Interviewer: The target is a SiaC family regulatory phosphoprotein domain-containing protein from Microscilla: MHLFIPQGDFSPAIYWDYTIIRLDIRGESTMENPQDFYAHLIDLLQPSLAANPCKKLELNLDLSYLNTGSQKSLYELFEFFIDQGLDAYINWWVDDAEDDYELQAIGDYTCDFPAFRVRVLQRA

The starting design is a 63-residue minibinder: MKADDDIWGEVAGGILFVYVRDDDGNVRPVDVFVASQEQAEEYFRQAVPFFRDFKAADRQLRQ

A model of the two together, with the target as the first chain:
Amino acid sequence: MHLFIPQGDFSPAIYWDYTIIRLDIRGESTMENPQDFYAHLIDLLQPSLAANPCKKLELNLDLSYLNTGSQKSLYELFEFFIDQGLDAYINWWVDDAEDDYELQAIGDYTCDFPAFRVRVLQRA
Amino acid sequence: MKADDDIWGEVAGGILFVYVRDDDGNVRPVDVFVASQEQAEEYFRQAVPFFRDFKAADRQLRQ
């Protein structure tokens, strides 16, 4: 099953591939209440993840901007992946792979989630 | 509805099916839930650039 949720005015687009356990999140996340959006995403994912014996997740993050609430929600999404017992392999797309600010922000997540394998990739 | 040879769509039963052909020629149907034909047309227009970028990113990952 392959699902696409189009972007909203303030929310990113979502692609979900149940067959290989792949999740893509693309765009800007600037919602005033991002918790509602990301809680809905978790509710959508949870039955498929619980039913799948594969514990590997490919996550593609192509987020051009995250407001503060969305940054917290992304942290909570990573906690959900840990609670599900997933081995996450993250492709983290950035505008400039040599930008210390973007790399340090990613490092804050990887420091708190050392089990996740992260590649930083530069957008073409 | 058709964007190019690699991305096209059809609507059935409240679902827009977006068909995406990859560089190996494999076609995947992607489900988009829709409330109307008008929403299906709008969502297809959004899906096209998304899946073009999706394919470009996959090419980069394969290098």

Where do they meet?

Designer: The binder's fourth strand pairs with the target's N-terminal strand at His2 and Phe4. The binder's helix lies across the target's sheet, running from Pro6 past Phe4, Tyr15, Arg26 and Arg22 to Trp93. All structures and binding outcomes here are computed by a prediction model, not measured.

Interviewer: Each trial alters the best binder so far, the parent. What does p.Phe33Tyr do?

Designer: It ranks far lower. Binder Phe33, on the pairing strand, rests against target Leu3, whereas tyrosine finds no lasting contact. The added hydroxyl may be hard to accommodate in this nonpolar spot.

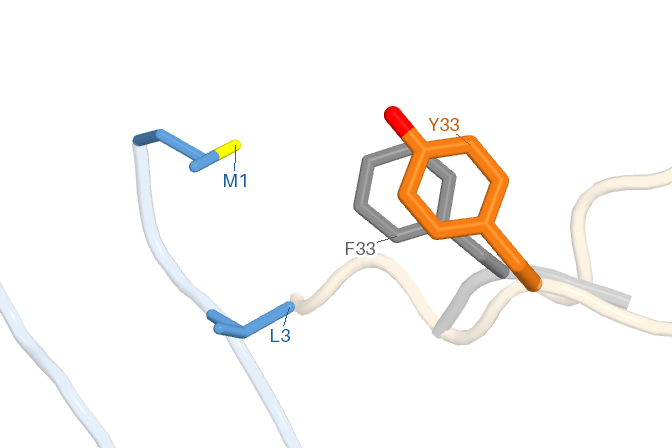
The p.Phe33Tyr replacement, with the old side chain in gray, the new one in orange, and target Met1 and Leu3 in blue. Throughout, dashed lines are the polar contacts of just the one model drawn; a bond that most other predictions lack is treated as absent in the text.

Interviewer: And p.Phe51Leu, in the helix?

Designer: That is computed to be highly unfavorable. The parent's ring lies against target Phe4 and Tyr15, and with leucine the binder cannot be placed reliably. A smaller aliphatic group probably cannot fill the space beside those aromatics.

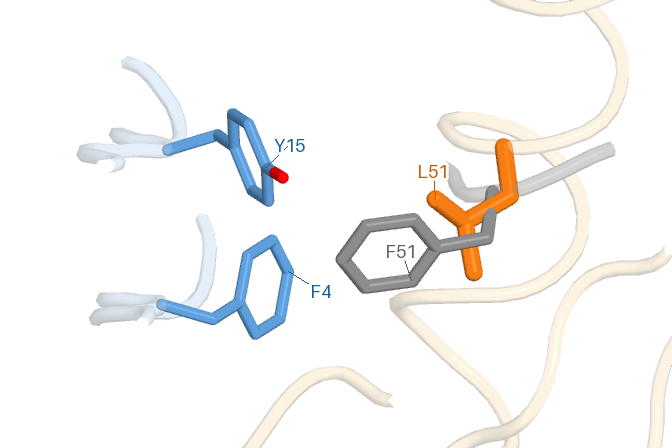
The p.Phe51Leu replacement beside target Phe4 and Tyr15.

Interviewer: What about p.Phe51Arg?

Designer: It ranks far worse, and no dependable complex emerges. Arginine would bring a charge against the same target rings, where shedding its water is likely to be costly.

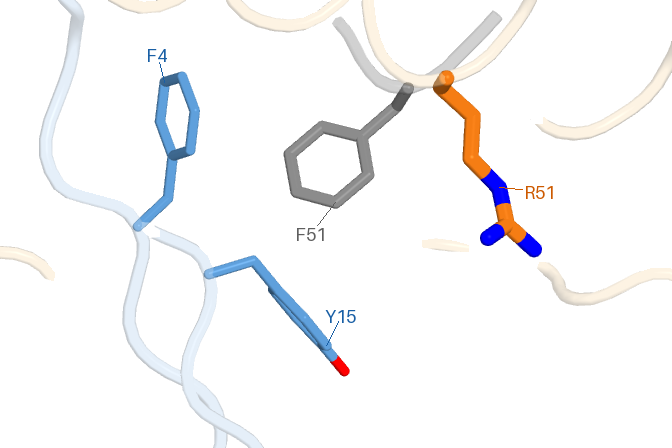
The p.Phe51Arg variant laid onto the parent's pose, with target Phe4 and Tyr15.

Interviewer: How do p.Ala47Phe and p.Leu61Ile fare together?

Designer: The pair is inferior by the score. Both helix positions keep their target partners, Phe4 for residue 47 and Asn91 and Trp93 for residue 61, which adds a backbone hydrogen bond to target Arg119. Binder Arg28 switches its hydrogen bond from target Tyr15 to His2, and binder Arg62 gains a salt bridge to target Glu58 but approaches the target's like-charged Arg22. Binder Phe51 loses both aromatic partners. The new ring may displace it, though the two replacements' effects cannot be separated.

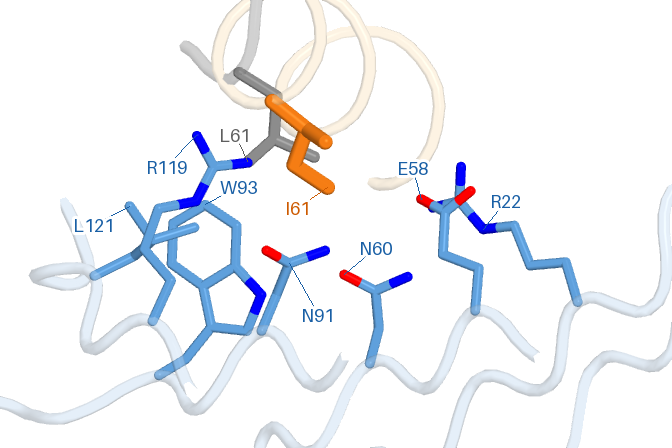
The p.Leu61Ile replacement among target residues including Asn91, Trp93 and Arg119.

Interviewer: What happens with p.Phe50Arg?

Designer: It ranks much lower. Binder Phe50 reaches from the helix to target Phe4, Ala13, Tyr15 and Arg26, while the arginine variant has no trustworthy placement. Presumably a positive charge suits neither that largely nonpolar surface nor the arginine bordering it.

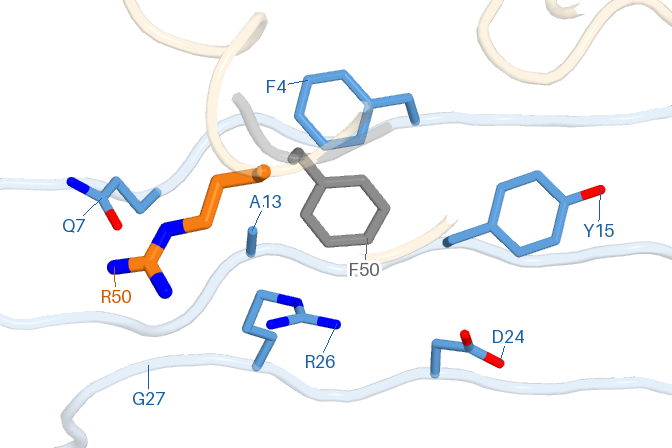
The p.Phe50Arg variant laid onto the parent's pose, near target Phe4, Ala13, Tyr15 and Arg26.

Interviewer: And p.Phe51Ile with p.Asp53Tyr?

Designer: Together they are far inferior by the score, and the binding arrangement becomes uncertain. The helix gives up both a ring against target Phe4 and Tyr15 and a salt bridge to target Arg26. Earlier trials suggest that losing the ring could be enough, but this one cannot divide the blame.

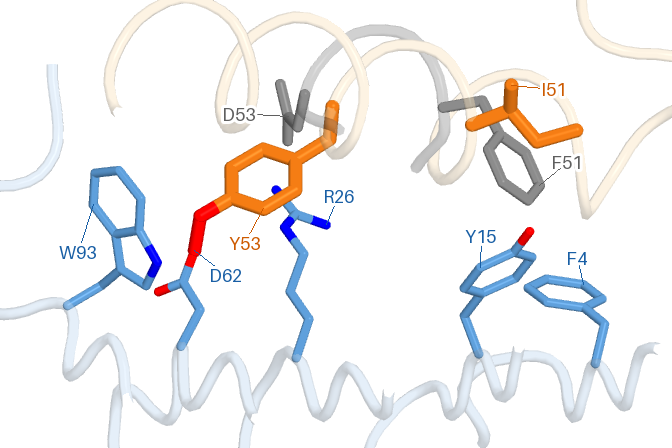
The p.Asp53Tyr and p.Phe51Ile replacements, with target residues including Phe4, Tyr15 and Arg26.

Interviewer: How does p.Leu61Lys compare?

Designer: It ranks worse. Lysine keeps leucine's contacts with target Asn91 and Trp93, and on the target also touches Leu121, hydrogen-bonds to Asn60 and forms a salt bridge with Glu58. However, it sits near target Arg22, and binder Asp53 loses its packing against target Arg26. Repulsion and the cost of partly burying a charge may outweigh the added contacts.

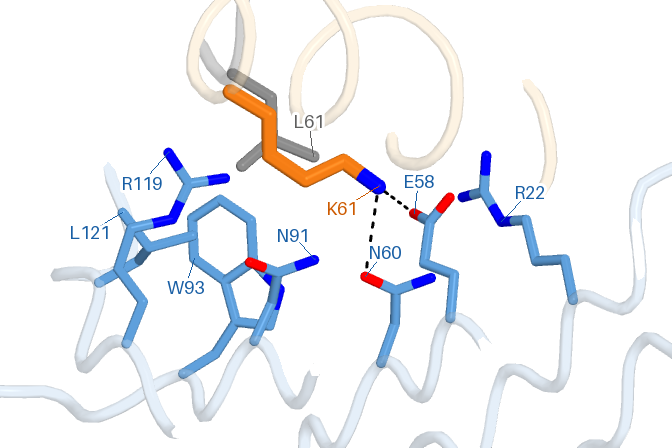
The p.Leu61Lys replacement near target Arg22, Glu58, Asn60, Asn91, Trp93 and Leu121.

Interviewer: On the strand, what does p.Arg28Gln do?

Designer: It ranks about level, so the parent stays. Both side chains lean on target His2. Arginine's hydrogen bond to target Tyr15 gives way to one from glutamine to that histidine, apparently an even exchange.

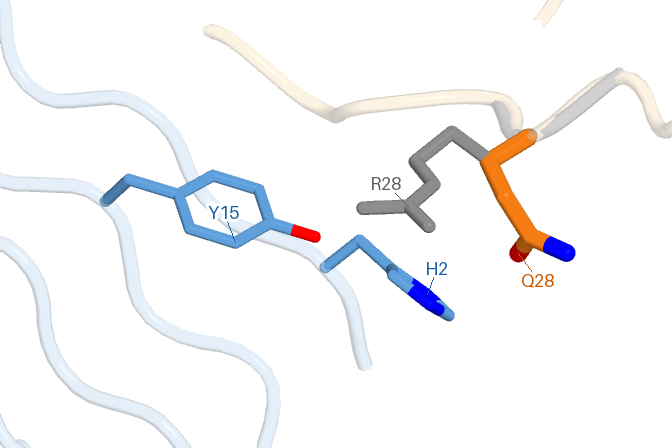
The p.Arg28Gln replacement beside target His2 and Tyr15.

Interviewer: And p.Arg28Ile?

Designer: This ranks higher and becomes the parent. Isoleucine keeps the contact with target His2 without either hydrogen bond, so those bonds seem dispensable. Its β-branched shape favors strands and may steady this one while offering the histidine a nonpolar surface.

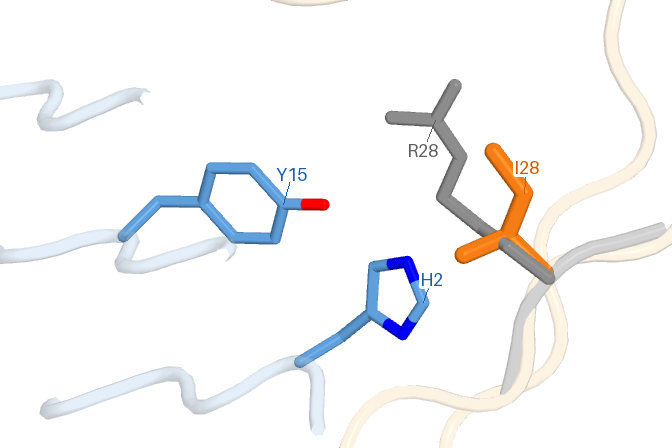
The p.Arg28Ile replacement beside target His2 and Tyr15.

Interviewer: What comes of p.Val32Ile?

Designer: It is computed to be unfavorable. Either residue at this strand position touches target Phe4 and Pro6, so the contacts do not explain the drop. There may be too little room for another carbon.

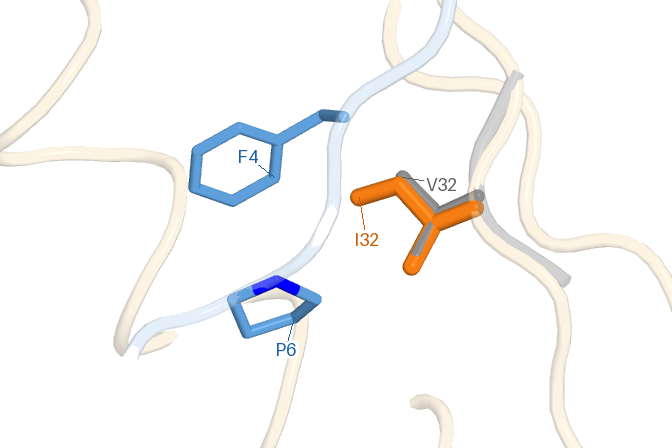
The p.Val32Ile replacement with target Phe4 and Pro6.

Interviewer: How about p.Asp31Tyr with p.Tyr43Trp?

Designer: That combination ranks lower. Binder residue 31 keeps its backbone hydrogen bonds to target His2 and Phe4, and helix residue 43 still covers target Pro6. Binder Phe54 picks up a contact with target Asp24. Nothing there accounts for the result or singles out either replacement.

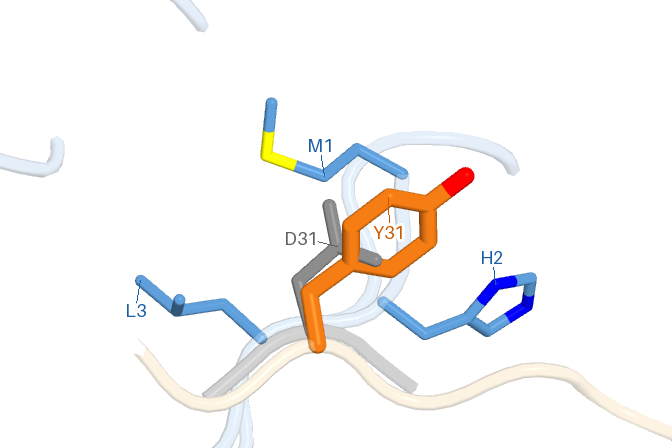
The p.Asp31Tyr replacement alongside target Met1, His2 and Leu3.

Interviewer: What does p.Phe51Tyr give?

Designer: A design that ranks far worse, with no convincing docked position. The ring that met target Phe4 and Tyr15 is retained, so aromatic character alone is insufficient. Taken with leucine and arginine, this suggests a closely fitted nonpolar site that cannot accommodate a hydroxyl.

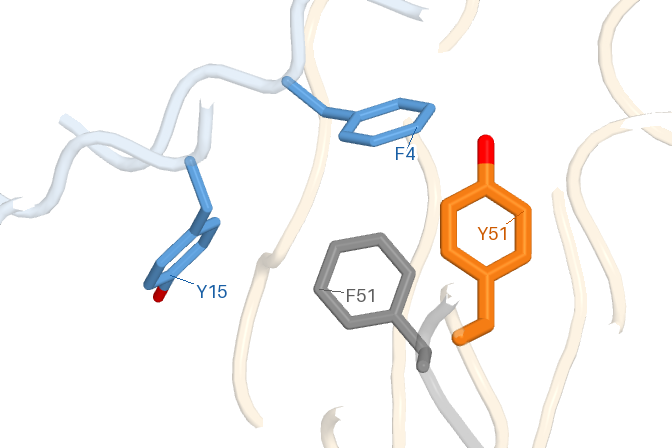
The p.Phe51Tyr variant laid onto the parent's pose, with target Phe4 and Tyr15.

Interviewer: And p.Asp31Tyr with p.Ala47Ser?

Designer: They are computed to be strongly unfavorable. The backbone pairing persists, and serine touches target Phe4 as alanine does, but binder Val30 loses contact with target Leu3. A hydroxyl against the phenyl ring could be costly, or tyrosine could disturb the strand. Neither replacement appears alone, so the cause stays open.

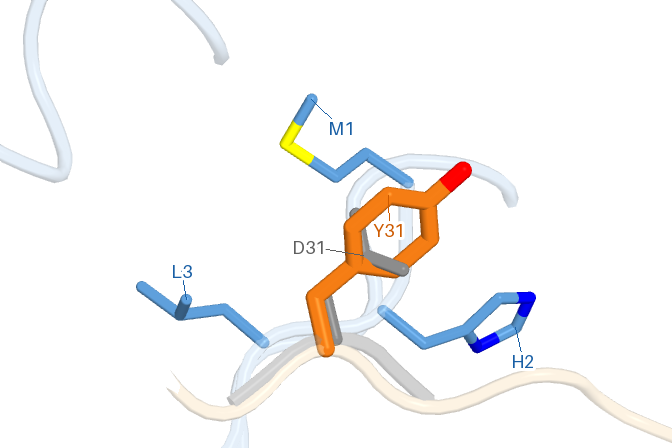
The p.Asp31Tyr replacement in this variant, with target Met1, His2 and Leu3.

Interviewer: Where does p.Tyr43Trp with p.Gln60Ile land?

Designer: It is inferior to the parent by the score. Binder residue 43 stays on target Pro6 and residue 60 on target Trp93, but isoleucine cannot make glutamine's hydrogen bond to the backbone of target Gln122. That loss may matter, as may the bulkier tryptophan.

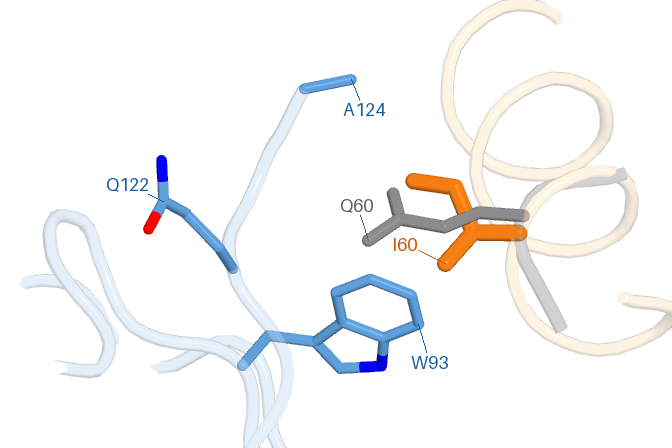
The p.Gln60Ile replacement near target Trp93, Gln122 and Ala124.

Interviewer: What about p.Phe50Leu?

Designer: It ranks much worse, and the binder's placement is unresolved. Leucine is nonpolar but probably cannot span target Phe4, Ala13, Tyr15 and Arg26 as phenylalanine does. With the arginine result, this points to a need for the broad, flat ring.

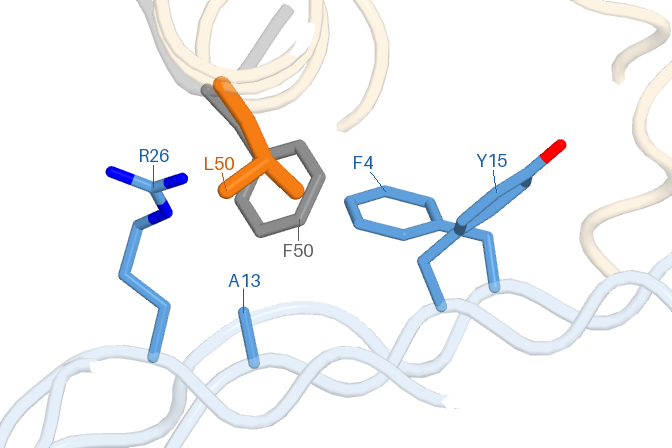
The p.Phe50Leu replacement with target Phe4, Ala13, Tyr15 and Arg26.

Interviewer: How does p.Gln46Met fare?

Designer: It is superior by the score and is carried forward. Glutamine at this helix position touches target Pro6 and hydrogen-bonds to the backbone of target Gln7. Methionine gives up the bond and lies against both residues. A flexible nonpolar chain may fit this loop well while being cheaper to bury than an amide.

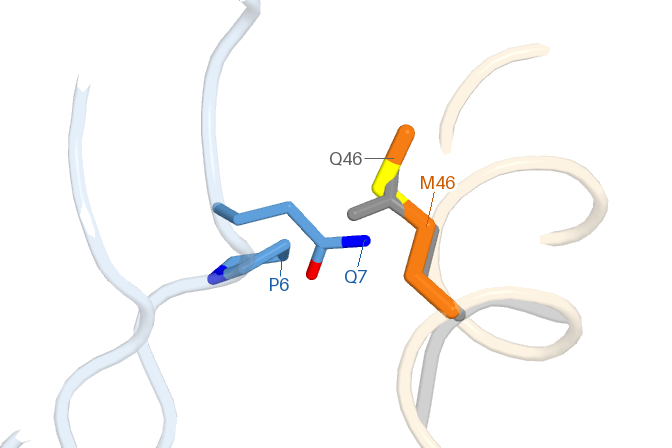
The p.Gln46Met replacement beside target Pro6 and Gln7.

Interviewer: And p.Asp31Glu with p.Phe54Leu?

Designer: The pair is computed to be favorable, and both are kept. Glutamate preserves the charge and the backbone pairing with target His2 and Phe4. In the parent's helix, Phe54 contacts target Tyr15 and Arg22; leucine meets both, plus target Asp24. It may settle more easily on this partly polar surface, but either replacement could be responsible.

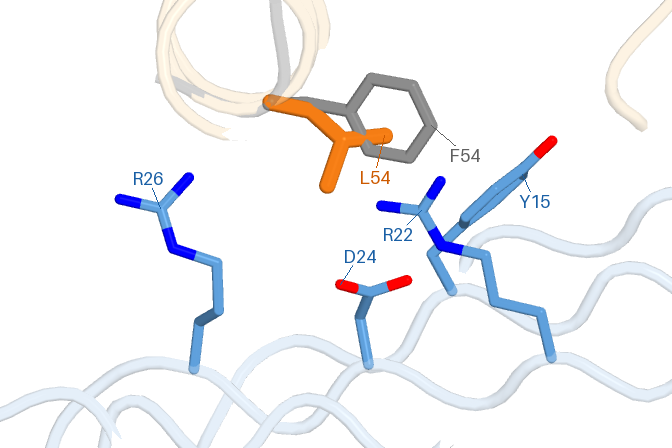
The p.Phe54Leu replacement with target Tyr15, Arg22, Asp24 and Arg26.

Interviewer: Which design is best overall?

Designer: The one carrying p.Arg28Ile, p.Asp31Glu, p.Gln46Met and p.Phe54Leu. It ranks far higher than the start, and its interface is predicted with confidence. Its sequence is: MKADDDIWGEVAGGILFVYVRDDDGNVIPVEVFVASQEQAEEYFRMAVPFFRDLKAADRQLRQ

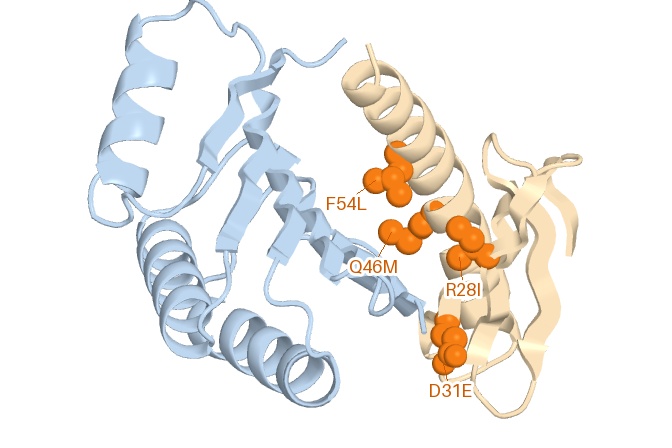
The final complex, with the target in pale blue, the binder in pale orange, and side chains that differ from the start as orange spheres.

Interviewer: So what does this target want from a binder?

Designer: The predictions favor a strand paired with the target's N-terminal edge and a helix that covers target Phe4 and Tyr15 with binder Phe50 and Phe51. Those two rings appear to carry the interface, since every variant altering either ranks far lower. Along the binder's strand, the preference is for isoleucine at 28, valine at 32 and phenylalanine at 33, with an acidic residue accepted at 31, where the backbone does the pairing. On the helix, methionine is favored at 46 and leucine over lysine at 61. Binder Tyr43, Ala47, Leu54 and Gln60 have support only from paired replacements.

The predictions argue against charges or smaller side chains in place of the central rings, hydroxyls at binder positions 33 and 51, extra bulk at 32, and a positive charge near target Arg22. On this surface they generally favor closely fitted nonpolar side chains over additional polar contacts.